The target is a DUF433 domain-containing protein from the Bacteroidota/Chlorobiota group, possibly just one domain of it. The site spans helices and adjoining loops, where aliphatic side chains sit among aspartates, glutamates and arginines. The binder is a nanobody.

Target sequence: MLTLSVVTPEKKKQIGLTDMNEWQKRITINPDQCGGRPCIRGLRIRVIDILDLLAAGLNQDEILDELPDLEKEDILAALKYASKKLDHPVIAA

Starting nanobody: QVQLVESGGGLVQAGGSLRLSCAASGSITPGSLAGWYRQAPGKQRELVATITKKGRTNYADSVKGRFTISRDNAKNTVYLQMNSLKPEDTAVYYCRHMDRAGGYLAFYWGQGTQVTVSS

Here is the predicted structure of the unmutated complex.
């Protein structure tokens, strides 16, 4: 059905809100956990830990093998969070 | 208390081979994610090789086909076999482990072992 490919305004709003916030819900910031650093879903796994594993050459499947509490979407969420936090000027004019 | 001790470095002629060892002691989990990094004078530390809990390996392009990472979990030791050595392989080589400590991920480094490849 073409209507499944063309979402109604109400479905667009709901899907948009859910899709835009899906990765953000996986990032938790708690002053009493991880030293207040961004972590995954209240686990004691920091966003920077995931970035460090990727930089060490592990792919997503290898990271999930090493940290079985993670889901594939958690790795993507960590990347999106880091990308958004780096999107700012570092050189003042 | 986790301690990582690298050994097996030294001076070798180009085309030669060396085998590095990284013995881990203390409360480190056997089979923890491990790797080798190297740092040449005036350069940033770079990844050389990693080995996962399940035994999967990854290598930097510059060493692929020449270096082999392996482990002996009974001895809690990780190895780097370095063949066909080149002068550009000259660096301090560092062992690294990832393990959980107190509910958090911890990354441990050895003090390093010098590898010098003469032309």
């Amino acid at each position: 059905m073409l209507t499944l490919s063309v979402v109604t305004p109400e479905k667009k709003k709901q899907i948009g809100l859910t899709d835009m916030n899906e990765w953000q819900k996986r990032i938790t910031i708690n002053p009493d956990q991880c030293g207040g650093r961004p972590c995954i879903r209240g686990l004691r796994i920091r966003v920077i830990d995931i970035l460090d594993l990727l930089a060490a050459g592990l792919n997503q499947d290898e990271i999930l093998d090493e940290l079985p509490d993670l889901e594939k979407e958690d790795i993507l969420a960590a990347l999106k969070y880091a990308s958004k936090k780096l999107d700012h000027p570092v050189i003042a004019a | 208390q986790v301690q990582l001790v690298e050994s097996g470095g030294g001076l070798v002629q180009a085309g030669g081979s060396l085998r590095l060892s990284c013995a881990a002691s203390g409360s480190i989990t056997p089979g923890s994610l491990a790797g080798w990094y190297r740092q040449a004078p005036g350069k940033q530390r770079e990844l050389v090789a990693t080995i996962t809990k399940k035994g999967r390996t990854n290598y930097a392009d510059s060493v692929k086909g020449r270096f082999t990472i392996s482990r002996d979990n009974a001895k809690n030791t990780v190895y780097l076999q370095m063949n066909s050595l080149k002068p550009e392989d000259t660096a301090v080589y560092y062992c690294r482990h990832m393990d959980r400590a107190g509910g958090y991920l911890a990354f441990y480094w050895g003090q390093g072992t010098q590898v010098t490849v003469s032309s």

Numbering is sequential along each chain, with no antibody scheme applied. All structures here are predicted, and every binding outcome is computed from them rather than measured.

In the starting model, the nanobody's CDR2 faces target G57, L58, E62, D65 and E66, with CDR1 also reaching L58 and E66. CDR3 covers target R44, D49, D52, L53 and L67. Every substitution is in the nanobody, and each design is compared with the parent, meaning the best sequence so far.

The first design combines K54→N in CDR2 with G102→V in CDR3, and the call is that predicted binding is flat. N54 replaces a salt bridge to target D65 with a hydrogen bond. Position 102 gives up its backbone hydrogen bond to target R44, but neighbouring G103 picks up backbone bonds to R44 and D69. These exchanges may roughly cancel, and the starting sequence remains the parent.

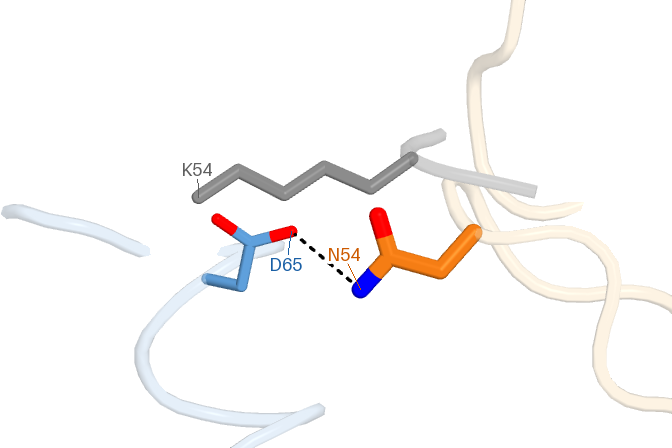
K54→N beside target D65, with the old side chain gray, the new one orange and target residues blue, as in all the close-ups. In every panel, a dashed line is a polar contact in that particular model; the text counts only contacts that most of the models share.

Next to the parent, the design with T52→R in CDR2 and R96→N in CDR3 is predicted to bind worse. T52 rests against target L58 and E62, while R96 forms a salt bridge with target D52. The variant cannot be placed reliably, so its contacts are unknown. Asparagine cannot supply that charge pair and arginine may crowd the threonine's spot, so either could be responsible.

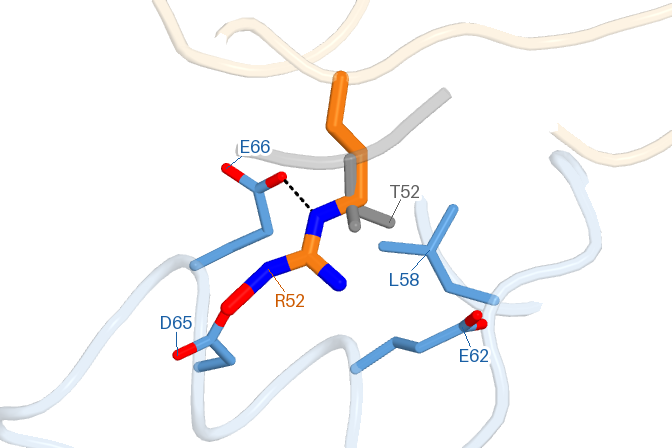
T52→R with target L58, E62, D65 and E66.

Carrying R56→Y and N58→Q, both in CDR2, the nanobody has impaired predicted binding. In the parent, R56 lies against target E62 and N58 hydrogen-bonds to the backbone of target G57. The new binding mode is uncertain, but tyrosine removes a positive charge beside an acid, and glutamine may be too long for the backbone bond.

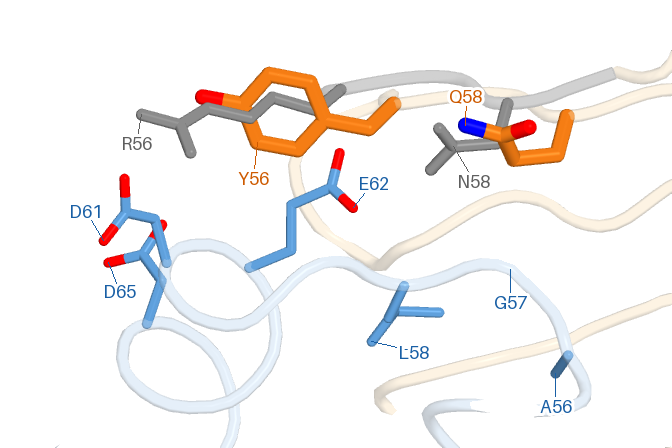
R56→Y and N58→Q near target A56, G57, L58 and E62.

For R56→F with L105→F in CDR3, the computed call is that binding is down. Again there is no dependable pose. Phenylalanine offers target E62 no charge partner, and at 105 a rigid ring may not fit where leucine nestles against target D49 and L67.

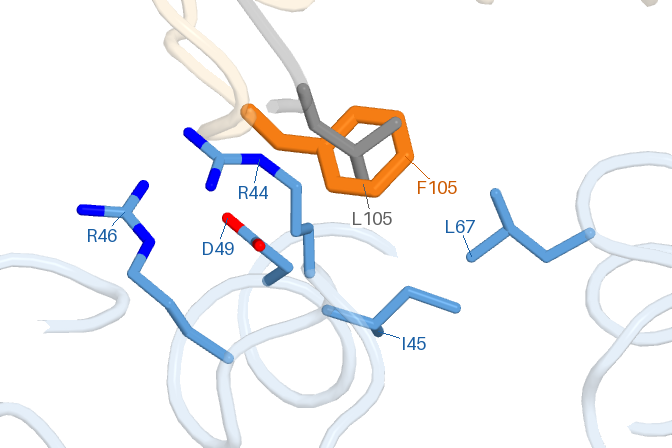
L105→F among target R44, I45, R46, D49 and L67.

The T52→A and Y104→D design is expected to bind about as well as the parent. Alanine loses the threonine's contact with target L58 and E62 and only grazes E66. In CDR3, D104 stays against target R44, as the tyrosine does, and adds a salt bridge to it. Better charge pairing may be offsetting lost packing, and neither substitution is kept.

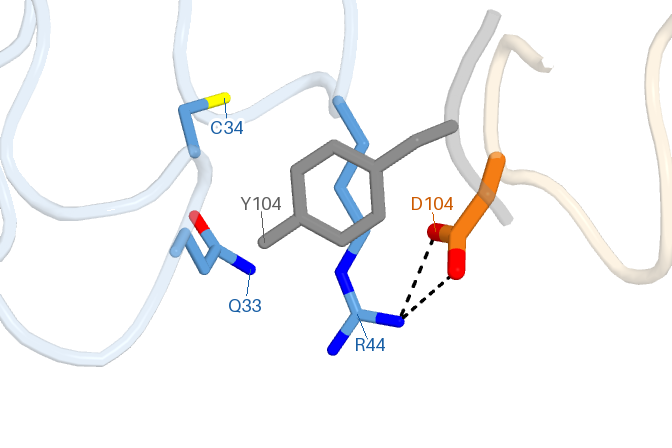
Y104→D with target Q33, C34 and R44.

With G103→S and F107→Y in CDR3, predicted binding is essentially unchanged. Serine only brushes target R44, I45 and D69. The ring at 107 moves from target L53 to D49, where the new hydroxyl makes a hydrogen bond. CDR2 gains bonds to the target backbone while the nanobody's L33 loses touch with target E66, so contacts are rearranged for no net benefit.

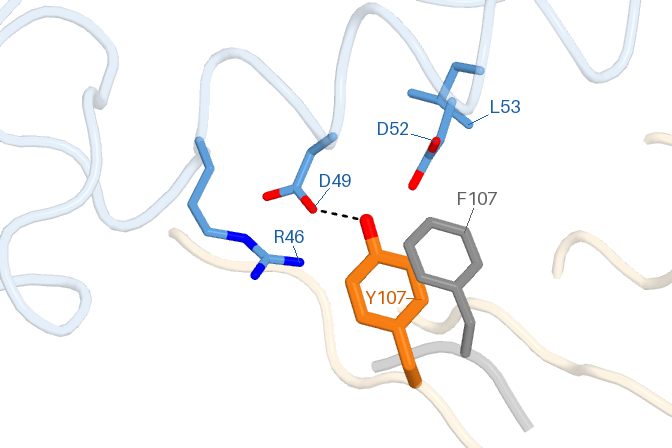
F107→Y with target R46, D49, D52 and L53.

Pairing R56→W with Y104→L sends predicted binding down, and the complex is too uncertain to read. The parent's contacts at these positions are with target E62 and R44, both charged, so hydrophobic replacements are plausibly poor partners. Tyrosine, phenylalanine and tryptophan at 56 have now all appeared in losing designs, though always with another substitution.

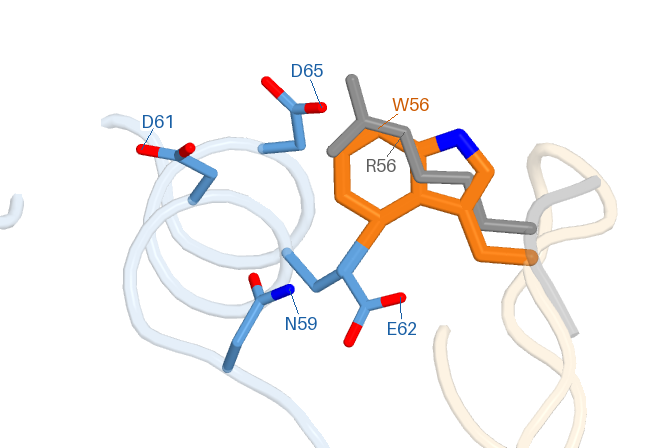
R56→W near target N59, D61, E62 and D65.

Relative to the parent, T50→E in CDR2 plus Y104→A is predicted to bind worse, with no trustworthy pose. T50 sits at the edge of contact with target A56 and L58, a nonpolar spot that offers glutamate no obvious partner. Alanine at 104 also removes most of the side chain that leans on target R44.

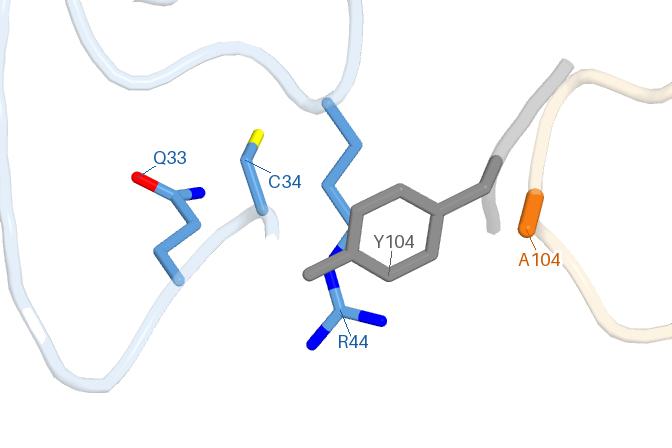
Y104→A laid onto the parent's pose, with target Q33, C34 and R44.

Carrying R100→Y and Y104→E in CDR3, the nanobody is greatly improved in predicted binding. R100 hardly reaches target I45 and D69, whereas Y100 settles against I45, L67, P68 and D69 and hydrogen-bonds to D69. That chemistry suits a nonpolar patch with an acid at its rim. E104 keeps the contact with target R44, though no salt bridge is seen.

The backbones of G103 and L105 also now hydrogen-bond to the backbone of target R44, suggesting a better-seated loop. The tyrosine has the more obvious new contacts, but the credit belongs to the pair, and this design becomes the parent.

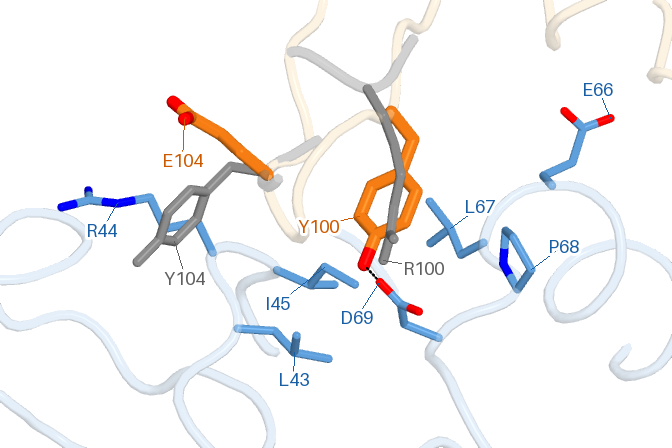
R100→Y and Y104→E, with the old binder laid onto the new pose, near target R44, I45, L67, P68 and D69.

For L33→Y in CDR1 with G103→Y, the call is flat predicted binding. Y33 keeps the leucine's contacts with target L58 and E66, including the backbone hydrogen bond, and extends to L53. Y103 preserves the backbone bond to target R44 and adds contact with L43 and D69, while the nanobody's N58 loses its bond to target G57. Both rings fit, but the extra surface brings no clear gain and the parent stays.

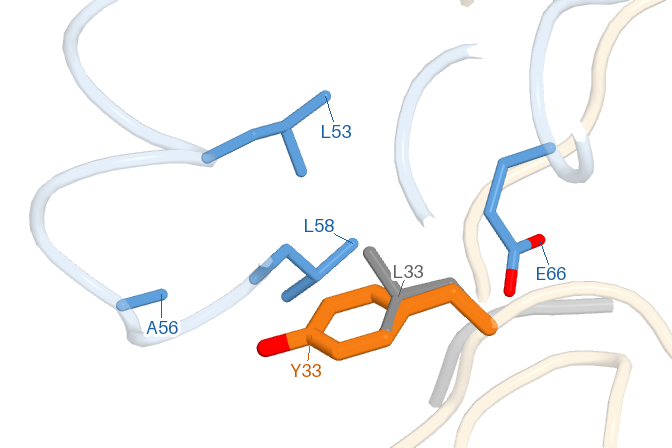
L33→Y with target L53, A56, L58 and E66.

Next to the parent, the N58→E and Y100→N design is modelled as a worse binder. N58 bonds to the backbone of target A56 and G57, but E58 finds no lasting contact, perhaps because a carboxylate cannot donate to backbone carbonyls. N100 holds on to target L67 alone, giving up I45, P68 and D69. Both positions lose interactions, so both may contribute.

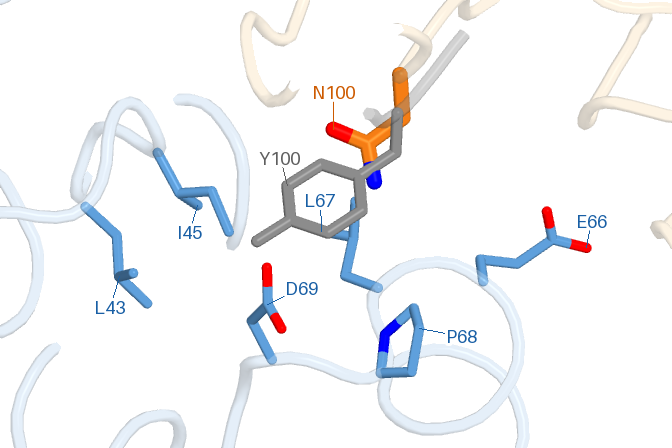
Y100→N with target I45, L67, P68 and D69.

With T52→Q and G103→S, predicted binding is impaired. Q52 retains target L58 and adds a hydrogen bond to E62, and the nanobody's R96 regains a salt bridge to target D52 that the current parent lacks. S103 bonds to target D69 but loses the backbone pairing with R44. That loss may outweigh the additions, although the contacts do not settle it.

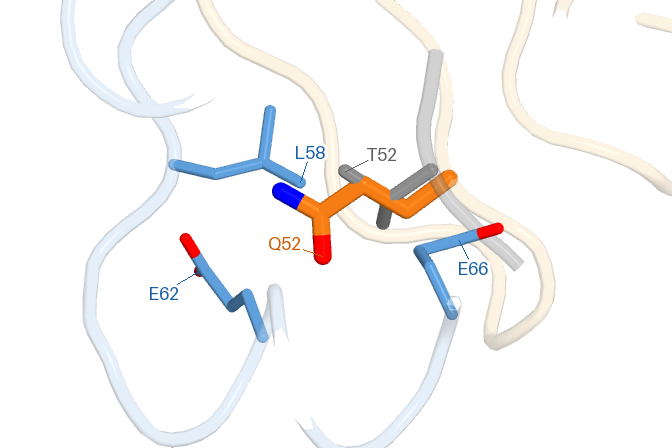
T52→Q with target L58, E62 and E66.

The prediction for L33→V with Y100→L is that binding is sharply down. No reliable complex emerges, so the explanation rests on the parent. Valine may be too short to reach across target L58 and E66. Leucine at 100 is hydrophobic, but it lacks both the tyrosine's broad face and the hydroxyl available to target D69.

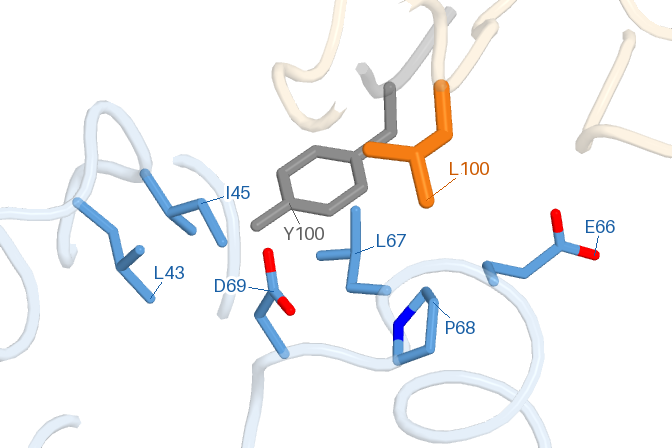
Y100→L laid onto the parent's pose, with target I45, L67, P68 and D69.

Compared with the parent, the design with M98→L and F107→W in CDR3 is predicted to bind better. M98 contacts target E66 and L67, while L98 sits against L53 and L67, a more uniformly nonpolar setting. F107 only skims target D49 and L53, but W107 rests on L53 and hydrogen-bonds to D49. The indole apparently serves both neighbours, where the earlier tyrosine traded one for the other. The nanobody's N58 loses its bond to target G57, yet the pair comes out ahead and passes into the new parent.

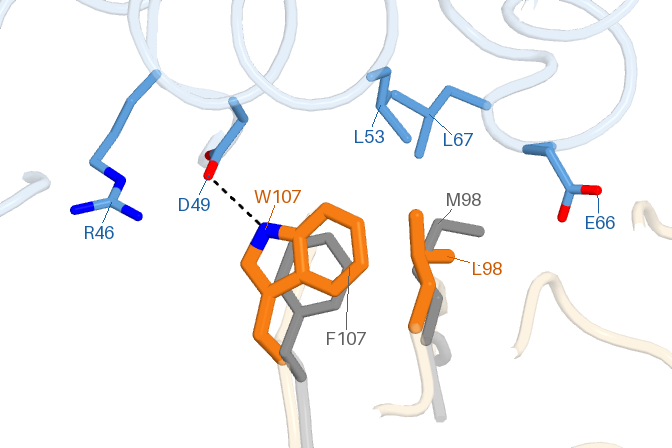
M98→L and F107→W with target D49, L53, E66 and L67.

Carrying K53→R in CDR2 and D99→Y in CDR3, the nanobody is about unchanged in predicted binding. R53 keeps the backbone hydrogen bond to target E66 and swaps the lysine's bond to the D65 backbone for a salt bridge with E66. Position 99 makes no consistent contact as either residue, and the nanobody's L105 slips off target I45, which may offset the new charge pair. The parent is retained.

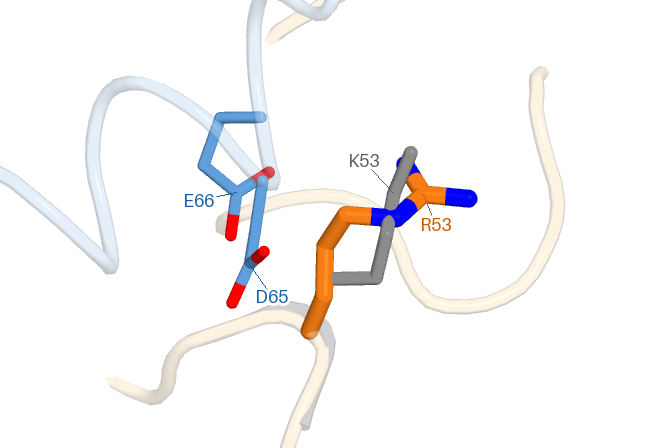
K53→R, from the design with D99→Y, beside target D65 and E66.

For K53→R with A106→T in CDR3, the call is that predicted binding is up. Arginine again bridges to target E66 while keeping the backbone bond, and this time L105 stays on target I45. Neither alanine nor threonine at 106 engages the target steadily, so any effect there is presumably indirect. The salt bridge is the visible gain, but the previous design shows that it does not guarantee improvement. Both substitutions are carried forward.

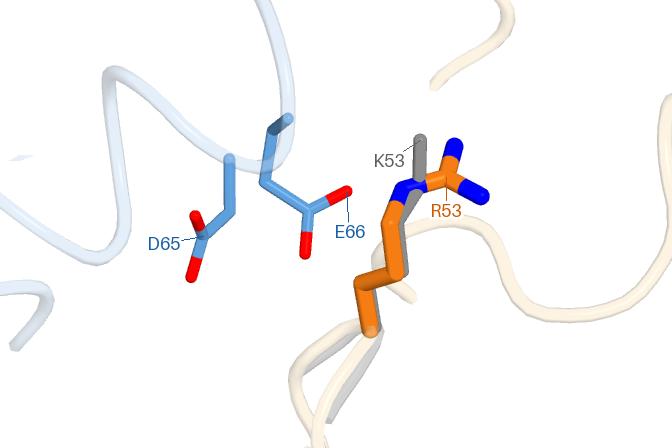
K53→R, from the design with A106→T, beside target D65 and E66.

Next to this parent, N58→H with G103→P is expected to bind far worse. H58 trades the asparagine's bond to the target A56 backbone for bonds to G57 and E62. Proline has no backbone NH and restricts the loop's shape, and the pairing of position 103 with target R44 disappears. Despite some new contacts elsewhere, the nanobody also loses its L33 bond to target E66, its R56 bond to G57 and its L98 contact with L53. Proline is a reasonable suspect, but histidine may share in the disruption.

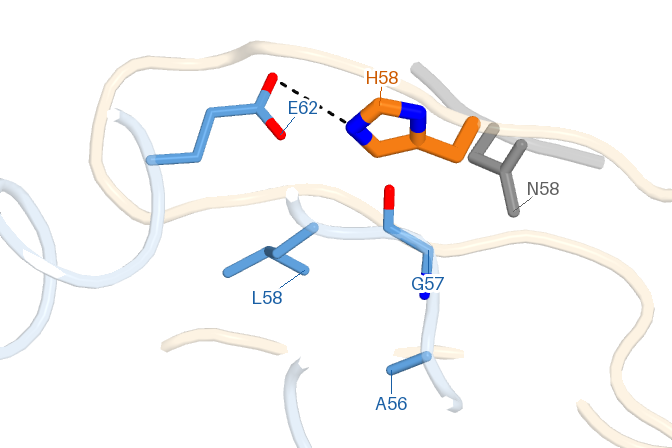
N58→H with target A56, G57, L58 and E62.

With G103→S and E104→D, the nanobody is impaired in predicted binding. S103 keeps the backbone bond to target R44 and adds a hydrogen bond to D69, and D104 still lies against R44. The contacts do not explain the drop. Serine and aspartate each appeared earlier in designs that tied with their parent, so context may matter.

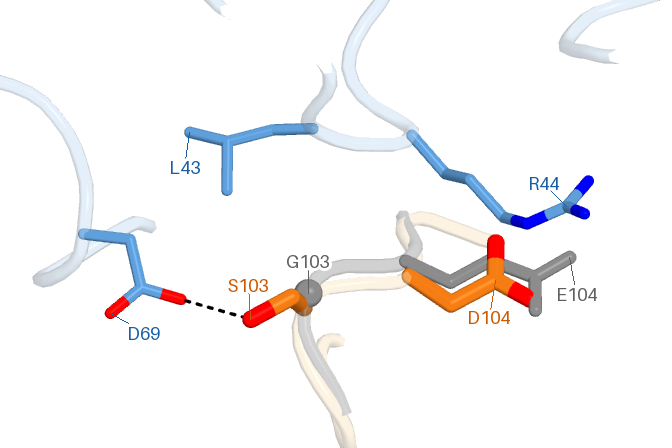
G103→S and E104→D with target L43, R44 and D69.

The best design overall carries K53→R, M98→L, R100→Y, Y104→E, A106→T and F107→W. It has a confidently modelled interface and is predicted to bind far better than the starting nanobody.

Final sequence: QVQLVESGGGLVQAGGSLRLSCAASGSITPGSLAGWYRQAPGKQRELVATITRKGRTNYADSVKGRFTISRDNAKNTVYLQMNSLKPEDTAVYYCRHLDYAGGELTWYWGQGTQVTVSS

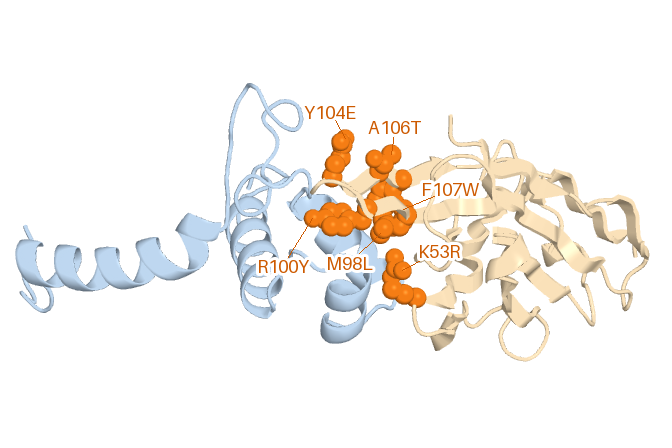
The whole final complex, with the target pale blue, the nanobody pale orange and side chains that differ from the start as orange spheres.

So what does this target want? Bearing in mind that substitutions always came in pairs, the predictions favor a CDR3 that covers nonpolar surface while bonding to the acids beside it. That means tyrosine at 100 for target I45, L67, P68 and D69, tryptophan at 107 for target L53 and D49, and leucines at 98 and 105. They also favor backbone pairing from 103 and 105 to target R44, with glycine at 103 and glutamate at 104.

Along the rest of the site, the favored design meets acids with positive charge: nanobody R53 to target E66, K54 to D65, R56 to E62 and R96 to D52. Nanobody L33 and T52 cover target L58, framework L47 rests on target A56, and N58 bonds to that alanine's backbone.

The predictions argue against smaller side chains at 100, proline at 103, aromatics at 56, aliphatic residues at 104, long side chains at 52, and glutamate at 50 or 58. They also give little reason to chase extra hydrogen bonds for their own sake, since several designs add them and still fall behind the parent.